What changes binding to an ester cyclase: a minibinder followed mutation by mutation

The target is an ester cyclase from Thermomicrobia; the sequence shown may be one domain of it.

Target sequence: MSKGIPEVVSGLVDAWNAHDPDRVAEFHAPEYVGHDIVQVRPEIGPEGARRAFCRFLRAFPDLELIPDQLLTEGDHAALLWRIRGTHTGTLLRIPPSGRRLEFTGISMLEIRGDRVVRRFTLWDLAGVLRQIGLLPALPEE

Starting binder, the first parent sequence: DPTEEFEKYFKIVEDAIDNPTEETKKKGVKALEAMAQLLLDNRDEFSEDTSEEFVEIWLKFNNLLEELDEDDDDFDELEEELE

Structure prediction before any mutation:
Amino acid sequence: MSKGIPEVVSGLVDAWNAHDPDRVAEFHAPEYVGHDIVQVRPEIGPEGARRAFCRFLRAFPDLELIPDQLLTEGDHAALLWRIRGTHTGTLLRIPPSGRRLEFTGISMLEIRGDRVVRRFTLWDLAGVLRQIGLLPALPEE
Amino acid sequence: DPTEEFEKYFKIVEDAIDNPTEETKKKGVKALEAMAQLLLDNRDEFSEDTSEEFVEIWLKFNNLLEELDEDDDDFDELEEELE
Repeated sequence: MSKGIPEVVSGLVDAWNAHDPDRVAEFHAPEYVGHDIVQVRPEIGPEGARRAFCRFLRAFPDLELIPDQLLTEGDHAALLWRIRGTHTGTLLRIPPSGRRLEFTGISMLEIRGDRVVRRFTLWDLAGVLRQIGLLPALPEE
Repeated sequence: DPTEEFEKYFKIVEDAIDNPTEETKKKGVKALEAMAQLLLDNRDEFSEDTSEEFVEIWLKFNNLLEELDEDDDDFDELEEELE
């Protein structure tokens, strides 16, 4: 029997937290297309997913992905998550700041069988830039 | 002087945006990283306007590089800059 969508999502989260790019890649179908709001070009196939994960893992070698809430409908899932990590590698051409970060994101996933076939992710880039020190803090009233 | 260095690097990135070749793109990437490092190391010496200026050119350059080609596929395996 194929796994249910919550089980597939849980397995993917476990692969992220195991820091295992090959295992992350295996959760994605050959026809996988992934979009991240901060990137113009999509991730394609398991190798695209692997490279995208490696960018985060390099920037945050100690990353922890926290699945805060999962909603499912048909073949689709919406995952509200947080990532915690220490910024010790390059992130989007920003050199390491050494700062401890926590930021929120949401991912829309389409899952067919045991594999992710499509993903769209939005995450709090402005919040990350503020924590790193490249944007000013939000003004107080 | 961190402010003079920032402006020097800013112009290098602007040149890469205005005249993107393999050489200017590589210089622009290194300049962008240096600008970010200057801000991180000298935060009290730079205004909020300068931080916003950096973010604007950083977004513009990243988007340009992604639109142009596969050299952006090296993000995961960033190499030492050319010098």

Every structure and every binding outcome described here is computed; none has been measured.

What happens if four binder positions change at once, L39M + R43A + E66Q + L78H? Predicted binding is unchanged, so the parent sequence stays. In helix 2, Met39 still packs on the target's Leu134, as Leu39 did. In helix 3, Gln66 keeps Glu66's packing on target Gln39 and Val40 and its side-chain hydrogen bond to the Val40 backbone. Ala43 removes a positive charge that sat near target Arg99, and His78 loses Leu78's packing on target Arg58. Probably the two preserved contacts matter more than the two loop changes.

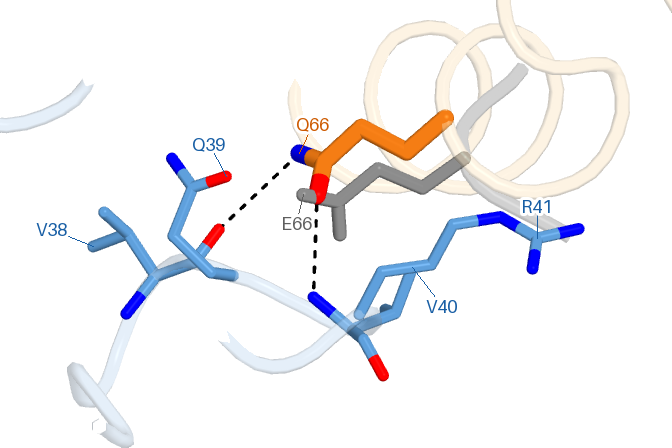
E66Q beside target Val38, Gln39, Val40 and Arg41, with the old side chain gray, the new one orange and the target blue. These views use one predicted model apiece and draw its polar contacts as dashes; the description keeps to bonds found in a majority of the models.

Can helix 3 take S51N + L65G? This pair is predicted to bind worse, and the parent sequence is kept. Ser51 had only slight contact with target Leu134 and Pro136, while Leu65 packed on target Arg93. The model no longer places the binder with confidence, so the new contacts can't be read. Glycine has no side chain to pack and loosens helices, which may be part of the problem, though the two mutations are not separated.

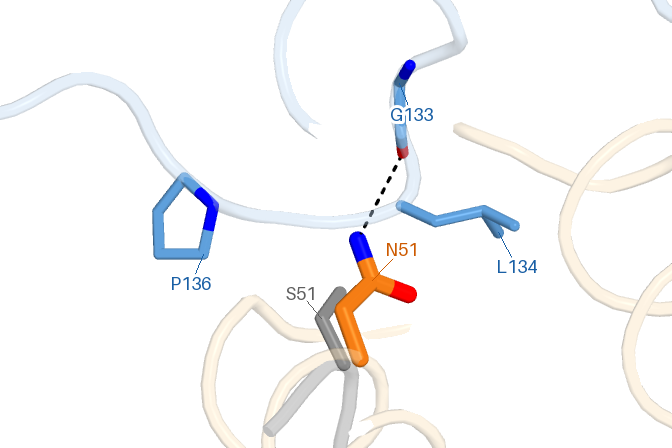
S51N near target Gly133, Leu134 and Pro136.

What if position 66 becomes greasy, in E66I + F75M? By the model, this version is less likely to bind, and it is set aside. Glu66 packed on target Gln39 and Val40 and hydrogen-bonded to the Val40 backbone. Ile66 packs on Val40 and Arg41 without that bond, and Met75, in the loop after helix 3, only grazes target Arg55 and Arg93. A likely reason is that isoleucine's side chain cannot form hydrogen bonds.

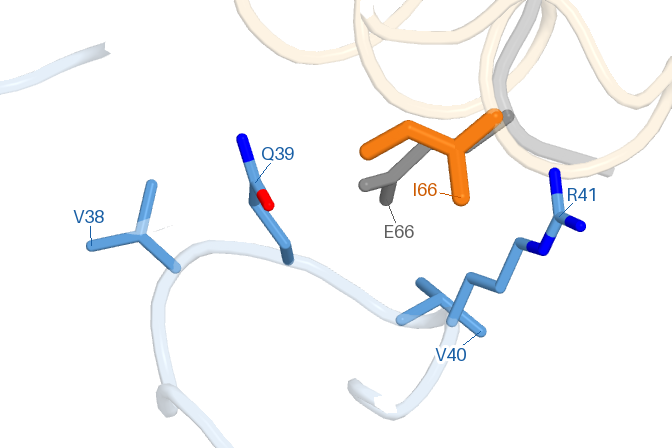
E66I near target Val38, Gln39, Val40 and Arg41.

Does reversing two loop charges, R43E + E77R, change anything? Predicted binding is unchanged, and the parent sequence carries on. Arg43 sat near target Arg99, positive beside positive; Glu43 forms a salt bridge with it instead. Binder Asp69 also gains a salt bridge with target Arg41, while residue 77 goes from slight contact with target Arg58 to none. On paper these are gains, and the contacts do not show why they bring no benefit.

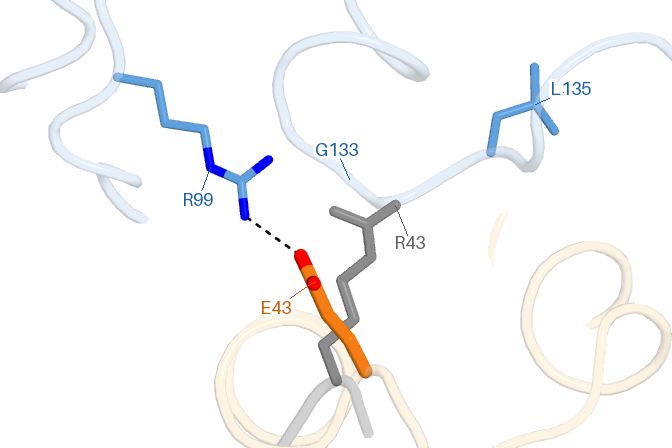
R43E near target Arg99, Gly133 and Leu135.

How does a shorter acid at position 66 behave, in E66D + F75V? The model sees no real difference in binding, so the parent sequence remains. Asp66 keeps the hydrogen bond to the target's Val40 backbone and the packing on Val40, but gives up Gln39. Val75 touches target Cys54, Arg55 and Arg58 lightly. Elsewhere Arg43 now packs on target Gly133 and Asp69 pairs with Arg41, while Leu32 loses Arg93. The retained hydrogen bond may be why the shorter side chain is tolerated.

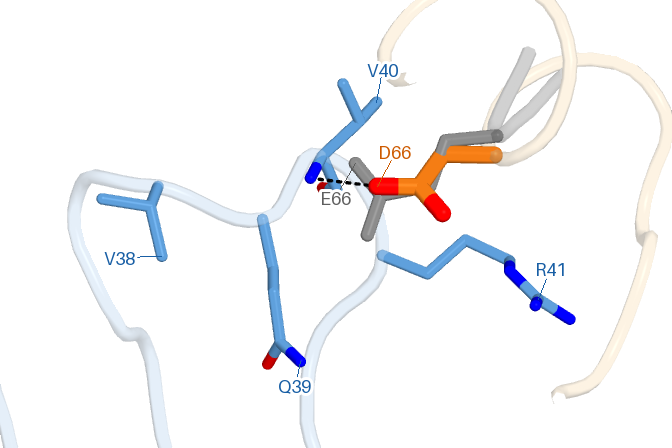
E66D near target Val38, Gln39, Val40 and Arg41.

What about a bigger ring in helix 2 and a smaller side chain in helix 3, Q37F + L65V? The pair is predicted to bind worse and is not kept. In the parent sequence, Gln37 packs on target Pro95 and Leu65 on target Arg93. With both changed, the predicted placement is too uncertain to show what replaces those contacts. Valine is smaller than leucine and may cover Arg93 less well, but phenylalanine could equally be at fault.

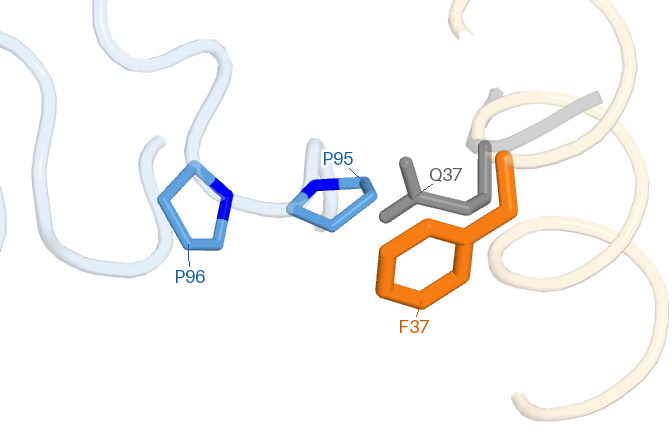
Q37F near target Pro95 and Pro96.

Would a negative charge at position 62 suit the target's arginine, in N62D + E77S? Predicted binding is reduced, and the parent sequence stands. Asn62, in helix 3, hydrogen-bonds to target Arg93, and Glu77 lightly touches Arg58. Opposite charges attract, so aspartate near Arg93 might look promising, yet the model finds no dependable placement. The contacts give no explanation.

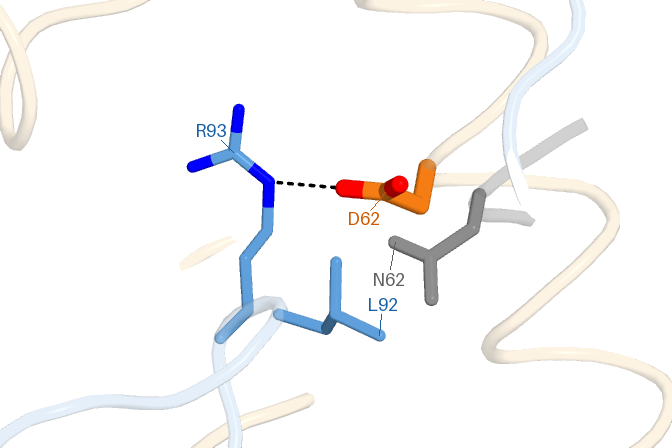
N62D near target Leu92 and Arg93.

Can two helix 3 glutamates give way to less polar side chains, E52Y + E67M? This version is more likely to bind, by the model, and becomes the new parent sequence. Glu52 barely met target Pro136; Tyr52 packs on Leu135 and Pro136. Glu67 only brushed target Val40; Met67 packs on it. Larger, uncharged side chains probably suit these mostly nonpolar target residues better, although the share of each mutation is unknown.

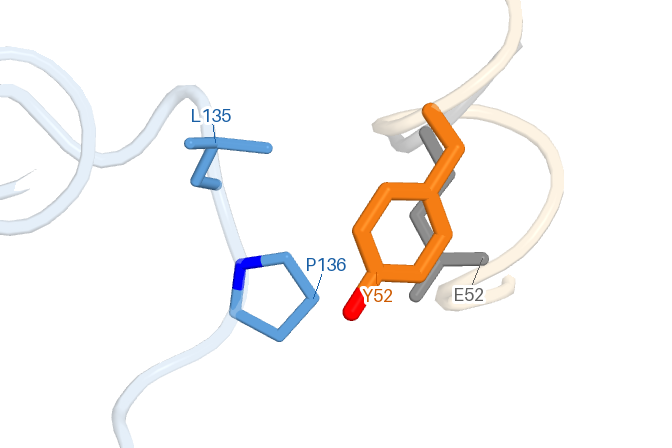
E52Y near target Leu135 and Pro136.

How does that new parent sequence take E33D + E66D + M67P + D72E? It is predicted to bind far worse, and none of the four is carried forward. The whole binder shifts on the target. Residue 66 had packed on target Gln39, Val40 and Arg41 and hydrogen-bonded to the backbones of the last two; Asp66 now only grazes Arg41. Pro67 loses Met67's packing on Val40. Asp33 does pack on target Pro95, and Glu72 just touches Thr90. Proline disrupts helices, so it is a plausible culprit, but four mutations came together.

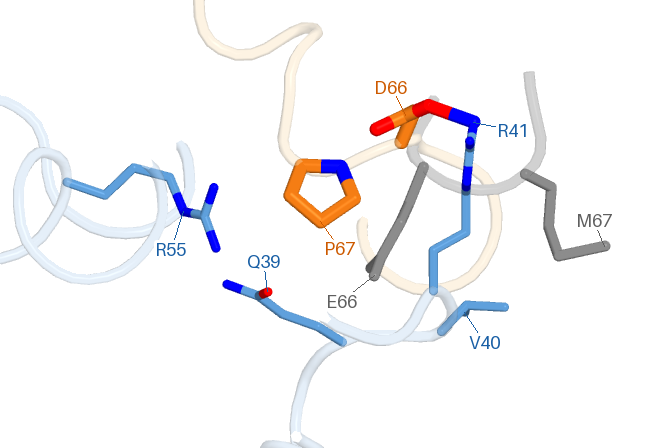
E66D and M67P near target Gln39, Val40, Arg41 and Arg55.

Can phenylalanine stand in for tryptophan, in W58F + E66S + E70L + D73N? The set is predicted to bind worse, and the parent sequence is retained. Trp58 packs on target Leu92, Ile94, Leu125 and Leu129 and hydrogen-bonds to the Leu92 backbone; Phe58 keeps only Leu92 and Ile94. Ser66 keeps packing on Val40 but loses its hydrogen bonds, and Asn73 loses a salt bridge with target Arg58. Leu70 barely meets Arg41, while Asp71 gains a salt bridge with it. The lost polar contacts may outweigh that gain.

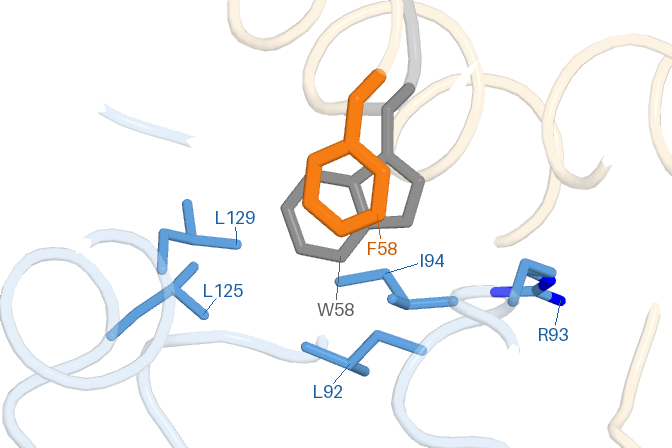
W58F near target Leu92, Arg93, Ile94, Leu125 and Leu129.

Do two large aromatic side chains help, in L40W + E66W? By the model this binder is less likely to bind, so it goes no further. Trp40, in helix 2, actually gains: it packs on target Ile94, Pro95, Pro96, Ser97 and Leu134 and hydrogen-bonds to the Ile132 backbone. Trp66, however, packs only on Gln39 and loses the hydrogen bonds to Val40 and Arg41. Asp71 pairs with Arg41. The loss at 66 may outweigh the gain at 40, but the pair cannot settle it.

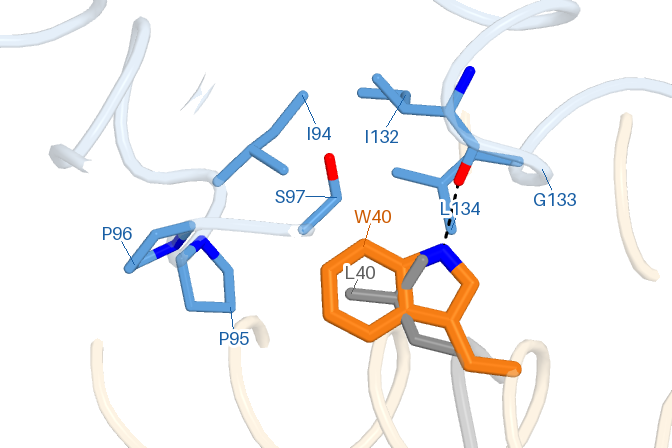
L40W near target Ile94, Pro95, Pro96, Ser97, Ile132, Gly133 and Leu134.

What does S51L + E66D do in helix 3? Predicted binding is improved, and both mutations enter the parent sequence. Ser51 packed on target Pro136; Leu51 packs on Leu134 as well. Asp66 holds Val40 by packing and by a hydrogen bond to its backbone, though it gives up Gln39. Nearby, Asp69 packs on target Arg41 and Glu70's backbone hydrogen-bonds to it. The larger nonpolar side chain at 51 plausibly helps, but the pair was tried only together.

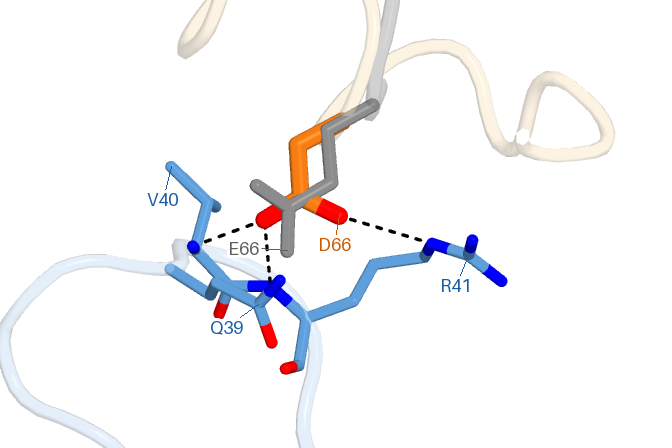
E66D near target Gln39, Val40 and Arg41.

Do the loop residues matter in D71S + L78A? Predicted binding is unchanged, and the parent sequence stays put. Residue 71 has no steady target contact before or after. Leu78 packs on target Arg58, and the smaller Ala78 does not reach it. That contact, at the binder's tail, probably contributes little.

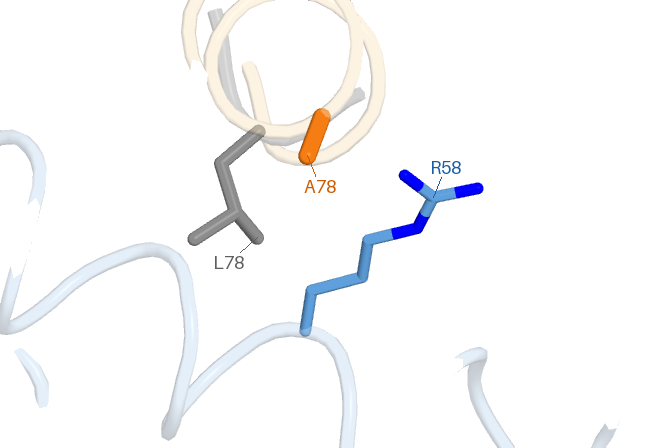
L78A near target Arg58, with the old binder laid onto the new pose.

What follows from reshaping both helices with L32V + L40M + W58L + N63D? The set is predicted to bind better, and it becomes the parent sequence. Val32 still packs on target Arg93, and Asp63 on Val40. Met40 keeps Ser97, Ile132 and Leu134 and adds Pro95. Leu58 keeps only Ile94 of Trp58's contacts. Asn62 trades its bond to Arg93 for packing on Leu92, and Val29 lets go of Arg93. Meanwhile Glu33 packs on Pro95 and forms a salt bridge with Arg93; this pairing of opposite charges may help offset the losses.

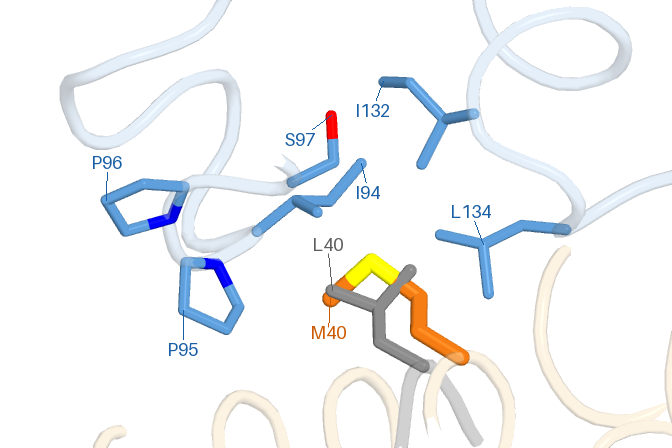
L40M near target Ile94, Pro95, Pro96, Ser97, Ile132 and Leu134.

Is an acid one carbon shorter enough at position 33, in E33D + F75A? This version is predicted to bind far worse and is dropped. Asp33 keeps the salt bridge with target Arg93 but not Glu33's packing on Arg93 and Pro95. Met40 also loses Pro95, and Asn62 its hydrogen bond to the Leu92 backbone. Phe75 had only lightly touched Arg93, and Ala75 does not. The shorter reach of aspartate may be to blame, since its charge is the same.

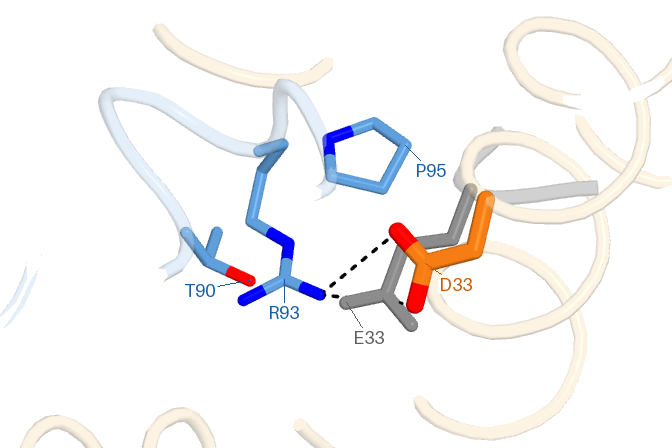
E33D near target Thr90, Arg93 and Pro95.

How much can be trimmed in L58A + D71N? The pair is predicted to bind far worse, and the parent sequence is unchanged. Ala58 loses Leu58's packing on target Ile94, and Asn71 loses Asp71's salt bridge with Arg51. Glu33's packing on Arg93, Met40's on Pro95 and Asn62's bond to Leu92 go too, while Leu59 gains Leu125. Losing both a nonpolar contact and a charge pair may explain the drop, without showing which counts more.

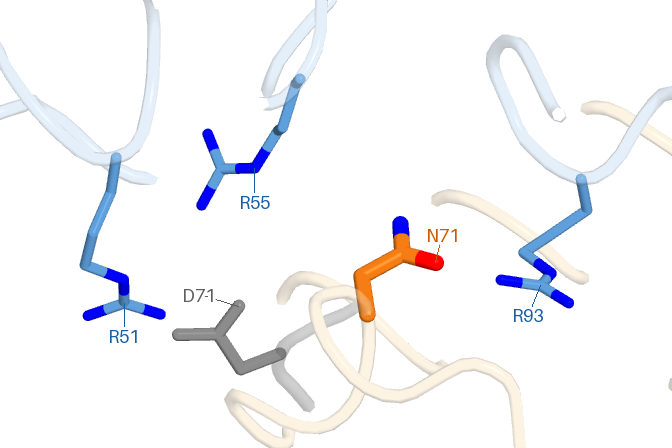
D71N near target Arg51, Arg55 and Arg93.

The overall best is therefore the parent sequence set by L32V + L40M + W58L + N63D, which also carries E52Y + E67M and S51L + E66D. It is predicted to bind far better than the starting binder.

Best binder sequence: DPTEEFEKYFKIVEDAIDNPTEETKKKGVKAVEAMAQLLMDNRDEFSEDTLYEFVEILLKFNDLLDMLDEDDDDFDELEEELE

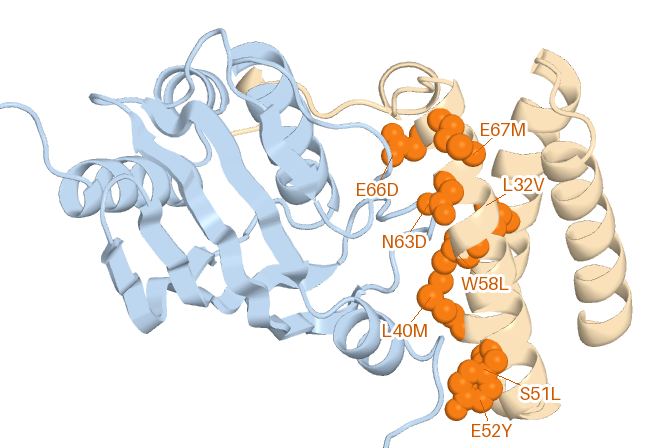
The whole final complex, with the target pale blue, the binder pale orange and the side chains that differ from the start as orange spheres.

What does this target want from a binder? The predictions favor nonpolar side chains facing its Ile132 to Pro136 stretch: leucine or methionine at 39, methionine at 40, leucine at 51 and tyrosine at 52. Leucine at 58 keeps contact with Ile94, and alanine there looks risky. Around Arg93, they favor glutamate at 33 and leucine at 65; aspartate at 33 and glycine or valine at 65 appeared only in sets that fared worse. At 66, a side chain that keeps its hydrogen bond to the Val40 backbone is favored: aspartate or glutamine can serve, while isoleucine, serine and tryptophan came with reduced predicted binding. Methionine suits 67, where proline is best avoided. Positions 43 and 78 look forgiving. Because most mutations arrived in company, these remain leanings rather than rules.